The target was the coenzyme Q-binding protein COQ10 START domain-containing protein from a Verrucomicrobiales bacterium.

Target sequence: MIHFEKTSVLSVCARKLYDWHLQPGALEALTPPSEPVRVLNESFVLEEHAELTLELSLGPFKLHWIAHHQNIVPERRFDDIQRKGPFKHWHHQHLFEPLSEETTRMRDVIACSLPGGAVADRLLGWAVRKKLRRLFDYRHKQLYDRFGHAKPAFVTNG

Starting minibinder sequence: DDEEREMLAAVVEFFIAFLMEHGNPEVQRLARRYQARLERAARRSLEALREAFIEMLAEVREAMKRSGDWDSDDFEGVFRIFAWLVHQ

Here is the predicted structure of the unmutated complex.
Amino acid sequence: MIHFEKTSVLSVCARKLYDWHLQPGALEALTPPSEPVRVLNESFVLEEHAELTLELSLGPFKLHWIAHHQNIVPERRFDDIQRKGPFKHWHHQHLFEPLSEETTRMRDVIACSLPGGAVADRLLGWAVRKKLRRLFDYRHKQLYDRFGHAKPAFVTNG
Amino acid sequence: DDEEREMLAAVVEFFIAFLMEHGNPEVQRLARRYQARLERAARRSLEALREAFIEMLAEVREAMKRSGDWDSDDFEGVFRIFAWLVHQ
């Protein structure tokens, strides 16, 4: 099993950050232009068991990815698992932890495995983590550009 | 640069080994022909290697469709994950 995590602290409340992720166009804004993604659903509403169908263009290949959503806690969390896609297993947790009324710790937590199982994971896991790092560094940069950067050390409980 | 080249080389080597172990005779012949092309492309540039590898993926996929081997979930998953890994 390959594990990956990206964490950022943003100057935005958890409700606004969560709600922004639900807007049409959010996924496209968070995806590098070099890896264009197309949402095939005519409409999508985040709810338990809702499926988002994506098309990625990878040179001569088109990759269809179906994300099944679960573990939804409004303003705090939603998960997606791969119903269809290139991994043997894929589970992505989106976590929105309020640190204050105007500051949120956002975590993208991924667990995945490759076709070929534990051997493939051991040999190529570093390549998968490098690709995920590039994708999520871009994603979190877009969030910082939109909502602003906040330092955790200045967040008080109160 | 050097890390990206190492990553692509590892992916290419793993995929070639996979095809030689699990592919039918036509797929194995394709893998052998492409091995030299990939080595030449790698000497030219990272982009040339990436392009040659993507071409190999497409040709192997079509060969498996023709032979009736296409319905294997393992092969389809392998093609898709490697396309995803090398596309940058």

All structures were predicted, and each effect came from comparing computed interfaces rather than from measurement.

The first step made two swaps in the binder, I81L in helix 4 and H87N in the loop after it, and was predicted to be neutral. Leu81 stayed against the target's Pro86 and Leu114 but gave up Phe87 and Pro115. Asn87 lost the histidine's contact with target Glu35 while keeping a backbone hydrogen bond to Lys131, a bond that needs no particular side chain. The starting design remained the running best.

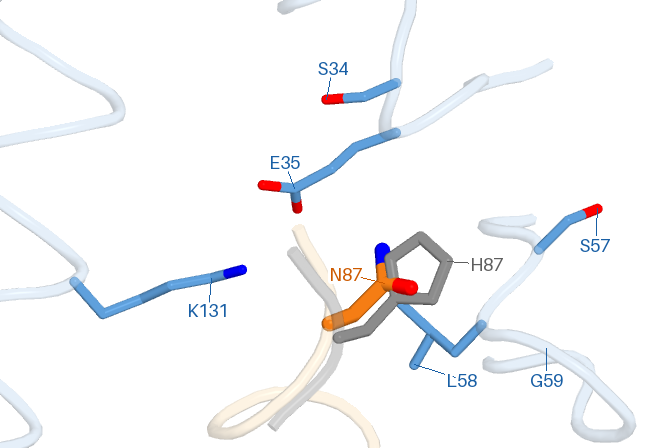
H87N near target Glu35, Leu58 and Lys131, with the old side chain gray, the new one orange and target residues blue. Throughout, dashed lines are the polar contacts of just the one model drawn; the text follows the consensus of the predictions, so the two can differ.

E4R in helix 1, together with L57A in helix 3, was predicted to be tolerated but brought no gain. Reversing the charge of Glu4 removed its salt bridge to target Arg134, and shortening Leu57 ended its contact with target Phe61. Neither interaction appeared essential, and the running best was unchanged.

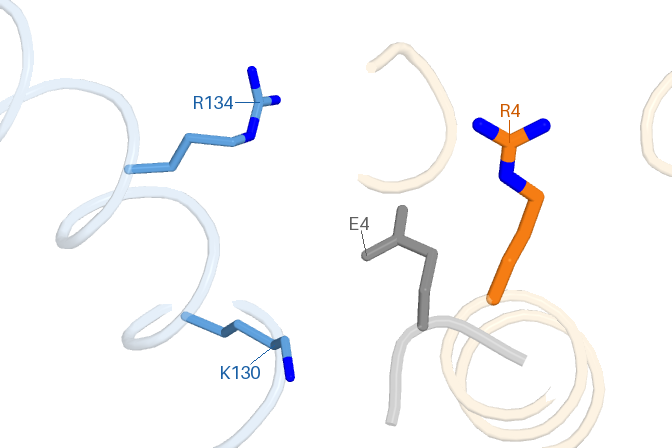
E4R beside target Lys130 and Arg134.

With R80V and I81Y, adjacent in helix 4, the design was predicted to bind worse and was dropped. Arg80 had rested on target Leu63, and Ile81 on target Pro86, Phe87, Leu114 and Pro115. Tyrosine may have been too large or polar for that hydrophobic patch, but the variant could not be placed reliably, so there were no new contacts to inspect.

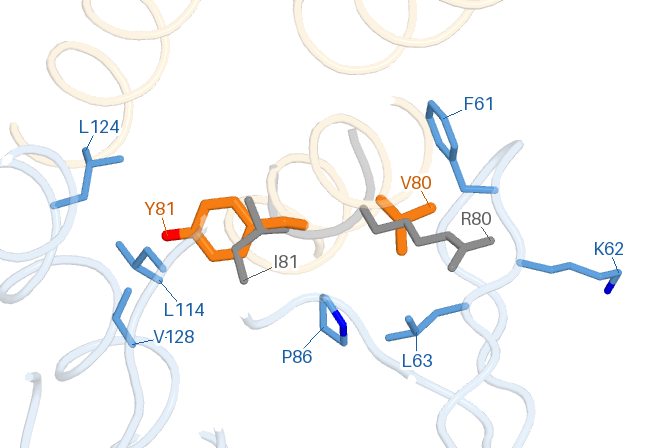
R80V and I81Y with target Leu63, Pro86 and Leu114.

The next step, R29A in helix 2 with R80A, was predicted to be advantageous and became the running best. Position 29 had no lasting contact with the target before or after. Ala80 only grazed target Leu58, Leu63 and Pro86, whereas arginine had leaned on Leu63. Taking a long, charged side chain out of these nonpolar surroundings may have helped, although the swaps were not tested separately.

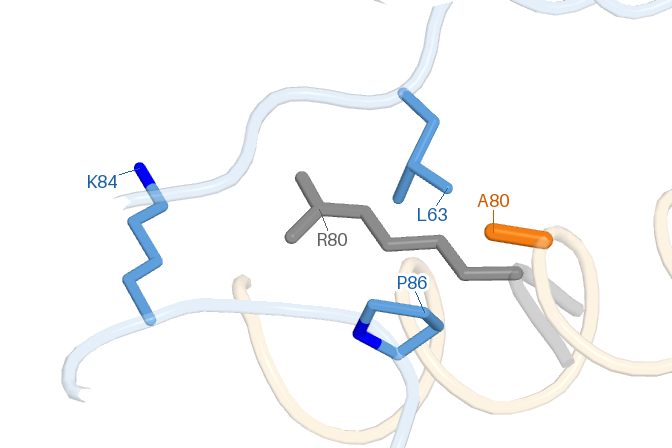
R80A facing target Leu63, Lys84 and Pro86.

When A58Q in helix 3 was combined with H87N, the modelled interface improved, and both were carried forward. Ala58 had scarcely reached target Phe61, while the longer glutamine lay against Pro60. Asn87 shed the histidine's contacts with target Glu35 and Leu58 but retained the backbone bond to Lys131. Since H87N had earlier belonged to a neutral pair, Gln58 was a plausible contributor, though the background had also changed.

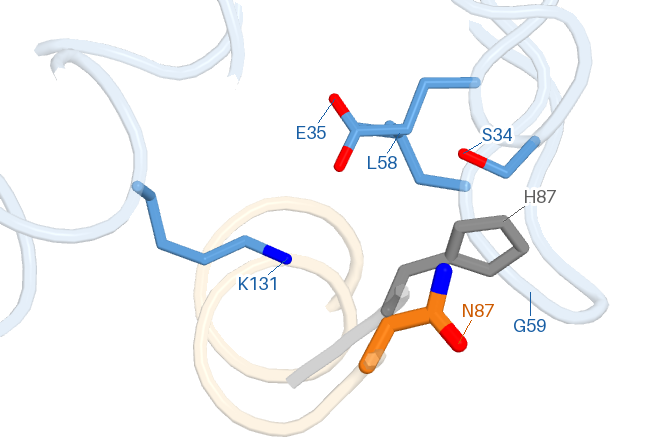
H87N among target Ser34, Glu35, Leu58 and Lys131.

A10M in helix 1 and N87Y were together predicted to be deleterious, and neither was kept. Ala10 had brushed target Leu124 and Trp126, yet the larger methionine found no stable partner. Tyr87 added contacts with target Leu58 and Gly59, while binder Glu3 lost its packing against target Lys130 and binder Ile81 left target Pro115. The local gain seemingly came at a cost elsewhere.

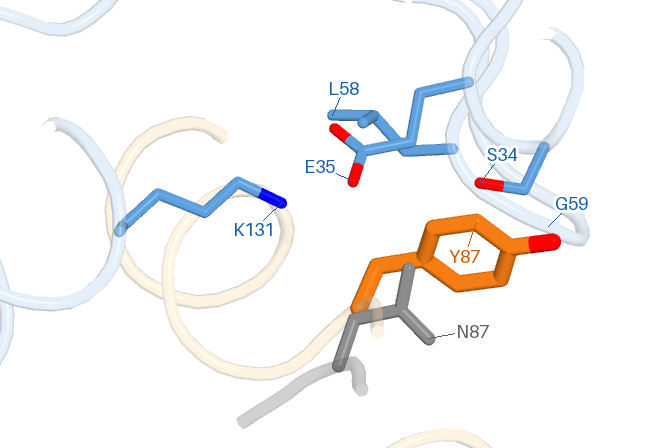
N87Y alongside target Leu58, Gly59 and Lys131.

N87Y appeared again, this time with I54W in helix 3, and the modelled interface deteriorated. Tyr87 formed hydrogen bonds to the backbone of target Ser34 and Gly59. Trp54 exchanged the isoleucine's contact with target Pro60 for Leu58 and Phe61, and binder Gln58 also left Pro60. The pair was discarded. Two setbacks sharing Tyr87 suggested that its bulky ring suited the site poorly despite the added contacts, although either partner swap could have contributed.

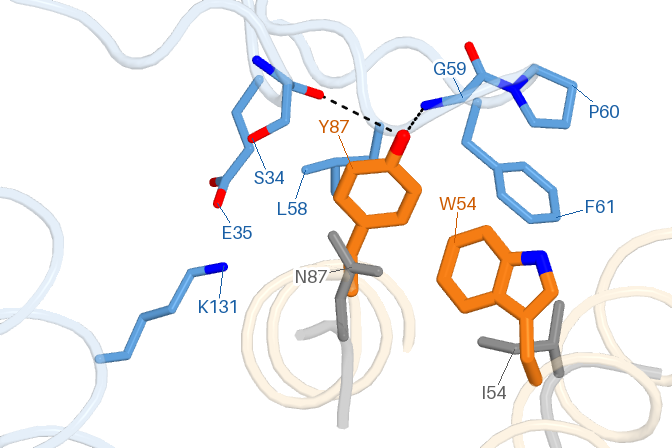
N87Y and I54W with target Ser34, Glu35 and the stretch from Leu58 to Phe61.

The helix 4 swaps E76Q and F82R were predicted to be severely damaging and were rejected. Glu76 had made only glancing contact with target Phe61 and Lys62, whereas Phe82 had sat against target Leu124. Neither replacement held a contact, and the binder adopted a different pose. Putting a charge where an aromatic ring had met a leucine was the likelier cause.

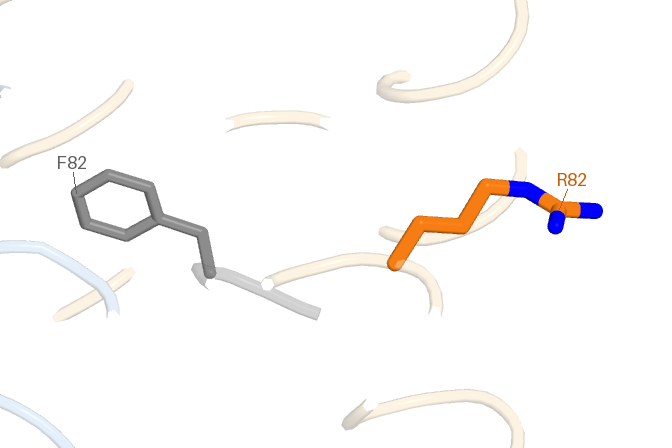
F82R, with the earlier binder overlaid on the new pose and no target residue near enough to draw.

A design carrying W84M and L85M, at the end of helix 4, was predicted to bind far worse and was set aside. Trp84 had nestled among target Leu58, Phe87, Val128, Lys131 and Leu132 and formed a hydrogen bond to Glu35, while Leu85 had met target Ala127 and Val128. No dependable binding mode emerged for the variant. Methionine is hydrophobic but flexible, and lacks tryptophan's broad ring and hydrogen bond donor, so hydrophobicity alone was probably insufficient here.

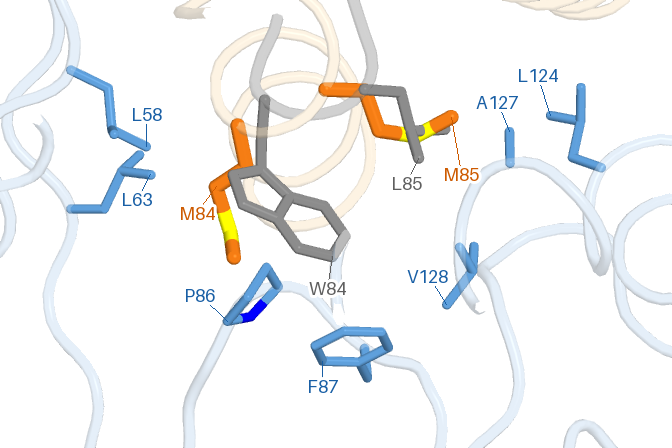
W84M and L85M amid target Leu58, Phe87, Ala127 and Val128.

I81L returned alongside A83V, also in helix 4, in a step predicted to be beneficial that became the running best. Leu81 kept target Pro86, Phe87 and Pro115 but released Leu114. Val83 reached target Leu58 as well as Phe61, which the alanine already touched, suggesting a fuller hydrophobic fit. Elsewhere, binder Glu76 gained a hydrogen bond to the backbone of target Lys62, while binder Trp84 lost target Phe87 and Val128. The gain could be assigned only to the pair.

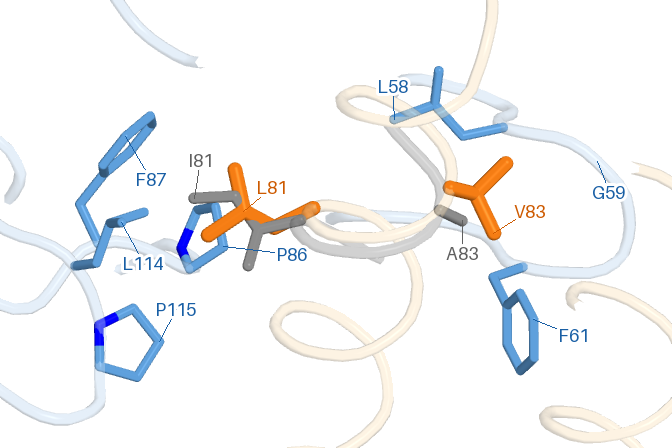
I81L and A83V against target Leu58, Phe61, Pro86, Phe87 and Pro115.

V11I in helix 1 with Q58S left the modelled interface about as good as before, and the running best stood. Ile11 reached target Ala127, where valine had merely skimmed Leu124. Ser58 touched target Phe61 in place of Pro60, so glutamine's reach was apparently dispensable in this setting. The salt bridge to target Lys84 passed from binder Asp73 to Glu76.

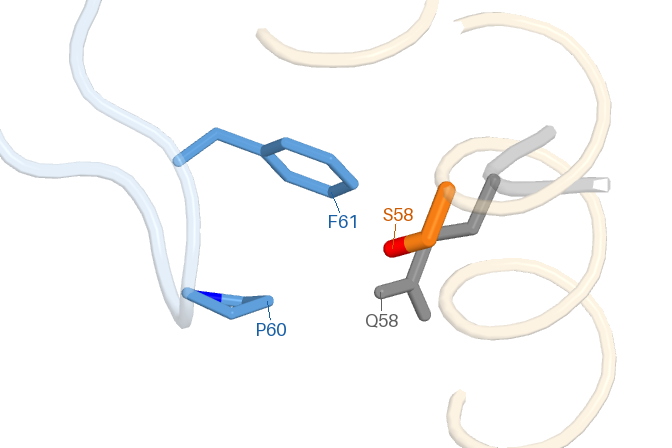
Q58S next to target Pro60 and Phe61.

F14Y in helix 1 and D73P in helix 4 were predicted to be neutral as a pair and were not retained. Tyr14 preserved the ring's contacts with target Ala120, Leu123 and Leu124 and added a hydrogen bond to the backbone of Pro115. Proline removed the salt bridge to target Lys84. The pose shifted, with contacts both made and broken, so gains and losses may have cancelled.

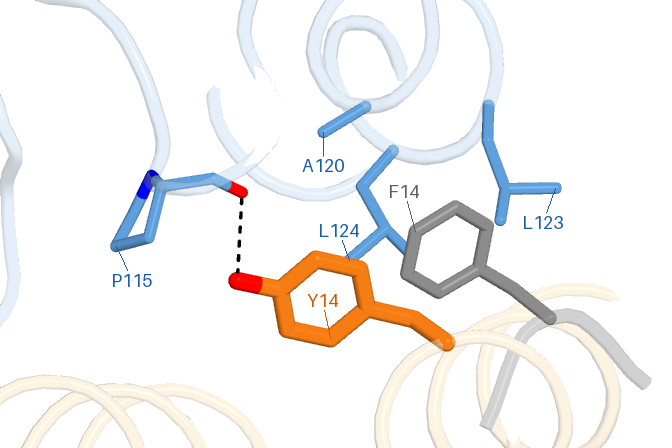
F14Y with target Pro115, Ala120, Leu123 and Leu124.

Another step joined E6D in helix 1 to I54T and was predicted to be tolerated, without displacing the running best. The shorter Asp6 kept little of the glutamate's contact with target Trp126. Thr54, branched like isoleucine, stayed on target Pro60 and added Phe61. Binder Glu4 took over from Glu3 at target Lys130, and binder Glu76 from Asp73 at target Lys84, suggesting that neighbouring acids could stand in for one another.

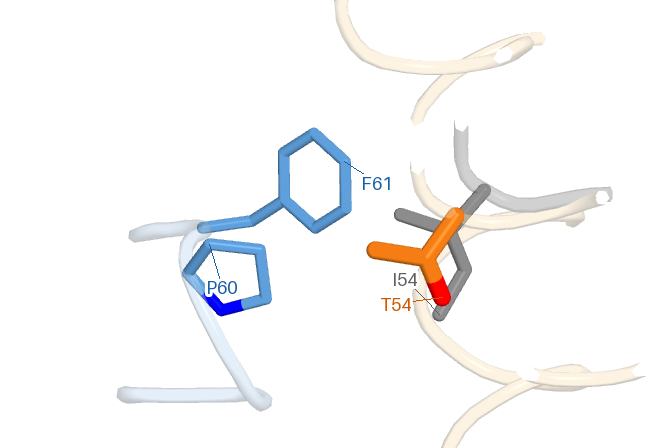
I54T beside target Pro60 and Phe61.

M7I in helix 1 and G77Q in helix 4 gave a design that was predicted to bind better, and it became the running best. Ile7 held target Trp126 and Ala127 but lost the methionine's contact with Lys130. Glycine had hardly reached the target, whereas Gln77 lay along its Leu63, His64 and Pro86 and formed a hydrogen bond to the His64 backbone. An uncharged amide filling a gap beside a strand offered a reasonable explanation, though Ile7 may have shared the credit.

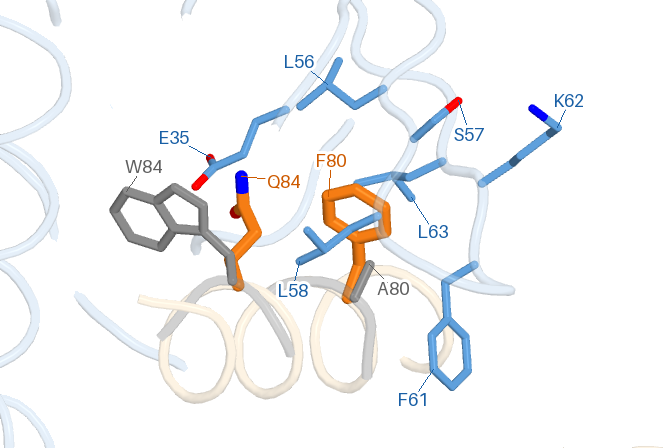
W84Q and A80F near target Glu35, Leu58, Phe61 and Leu63.



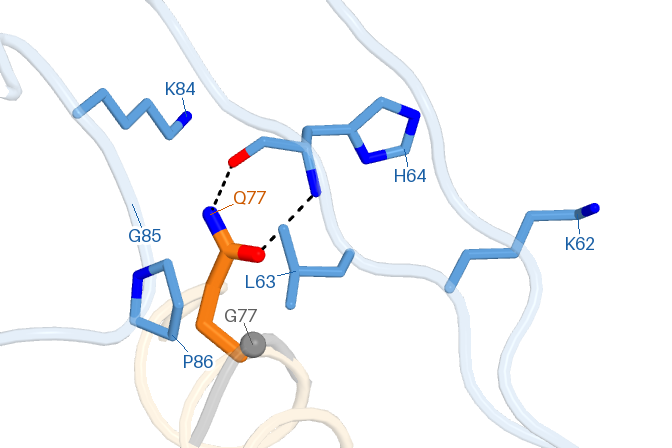
G77Q alongside target Leu63, His64 and Pro86.

After R61K in helix 3 and Q88R at the binder's C-terminus, the modelled interface deteriorated sharply, and both were dropped. Arg61 had rested on target Phe61 and donated a hydrogen bond to the Pro60 backbone. Lysine, with the same charge but no flat guanidinium group, did neither. Position 88 stayed loosely engaged, trading target Lys131 for Arg134, whose like charge may have repelled the new arginine. Either swap could have been responsible.

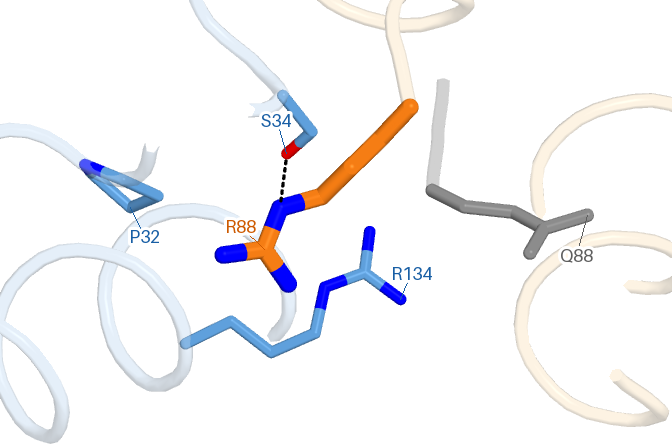
Q88R near target Pro32, Ser34 and Arg134.

E3N in helix 1 with E76R was predicted to be neutral, leaving the running best in place. Asn3 could not keep the salt bridge to target Lys130, and Arg76 lost the glutamate's contacts with target Phe61 and the Lys62 backbone. New hydrogen bonds from binder Gln77 to the backbone of target Gly85 and Phe87 may have compensated, or the two acids may have contributed little.

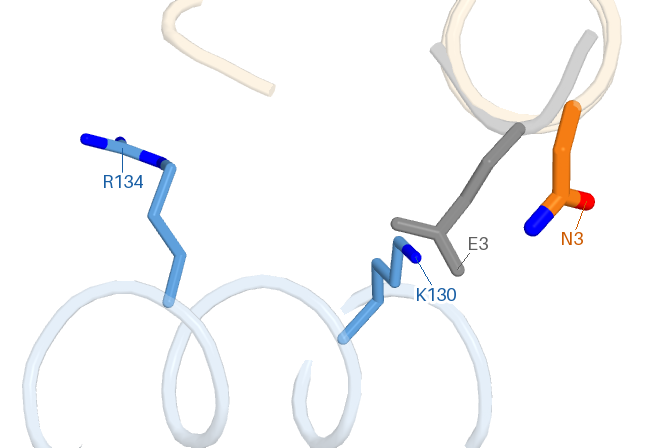
E3N with target Lys130 and Arg134.

The combination of Q77R and V83A was predicted to be strongly deleterious and was not adopted. Arg77 kept target Pro86 and reached Pro115, but abandoned Leu63 and His64, including the backbone hydrogen bond. Ala83 still touched target Leu58 and Phe61, as valine had, while binder Asp73 and Glu76 lost their polar links. The contacts pointed more toward position 77, although the smaller side chain at 83 may also have mattered.

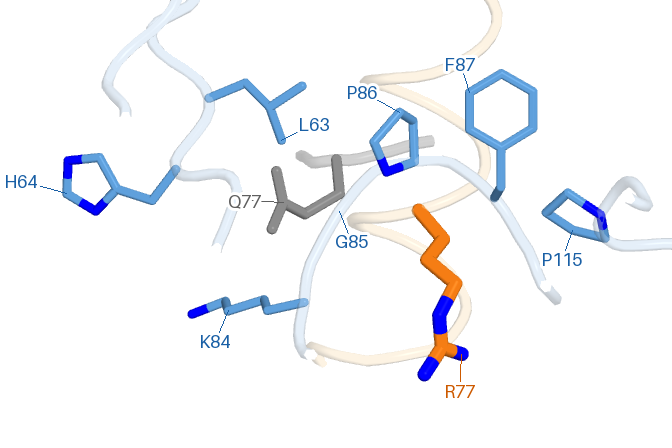
Q77R among target Leu63, His64, Pro86 and Pro115.

The best design overall carried M7I, R29A, A58Q, G77Q, R80A, I81L, A83V and H87N. Its interface was modelled with confidence, and it was predicted to bind far better than the start.

Final sequence: DDEEREILAAVVEFFIAFLMEHGNPEVQALARRYQARLERAARRSLEALREAFIEMLQEVREAMKRSGDWDSDDFEQVFALFVWLVNQ

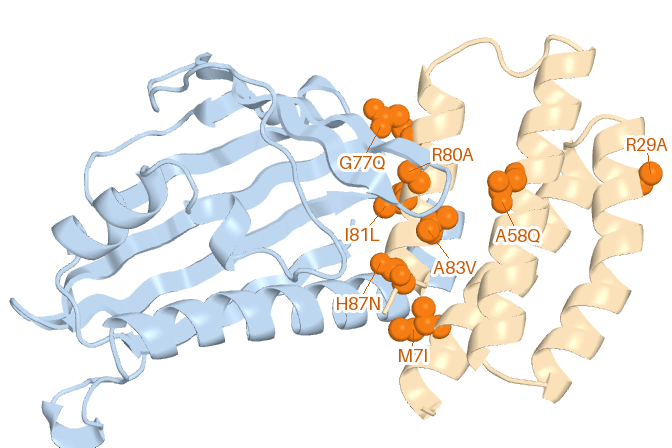
The whole final complex, with the target pale blue, the binder pale orange and side chains that differ from the start as orange spheres.

For this target, the predictions favored a largely hydrophobic interface built on binder helix 4. Trp84 supplied a broad ring among target Leu58, Phe87, Lys131, Leu132 and Leu135, while binder Phe82 and Leu85 lay along the target's helix. The preferred neighbours were a small alanine at 80, leucine or isoleucine at 81 and valine at 83. Around this core, the favored design used binder Gln77 and Arg61 to bond to the target's backbone, a compact asparagine at 87, and a nonpolar residue at 7 and an aromatic one at 14 to extend the contact along helix 1. Individual salt bridges from binder positions 3, 4 and 73 appeared expendable.

The predictions disfavored designs that replaced Trp84, put arginine at binder positions 77, 82 or 88, put tyrosine at 81 or 87, or exchanged Arg61 for lysine. Because the swaps came in pairs, these preferences remained inferences, but together they favored a snug nonpolar core and bonds to the target's backbone over added bulk or charge.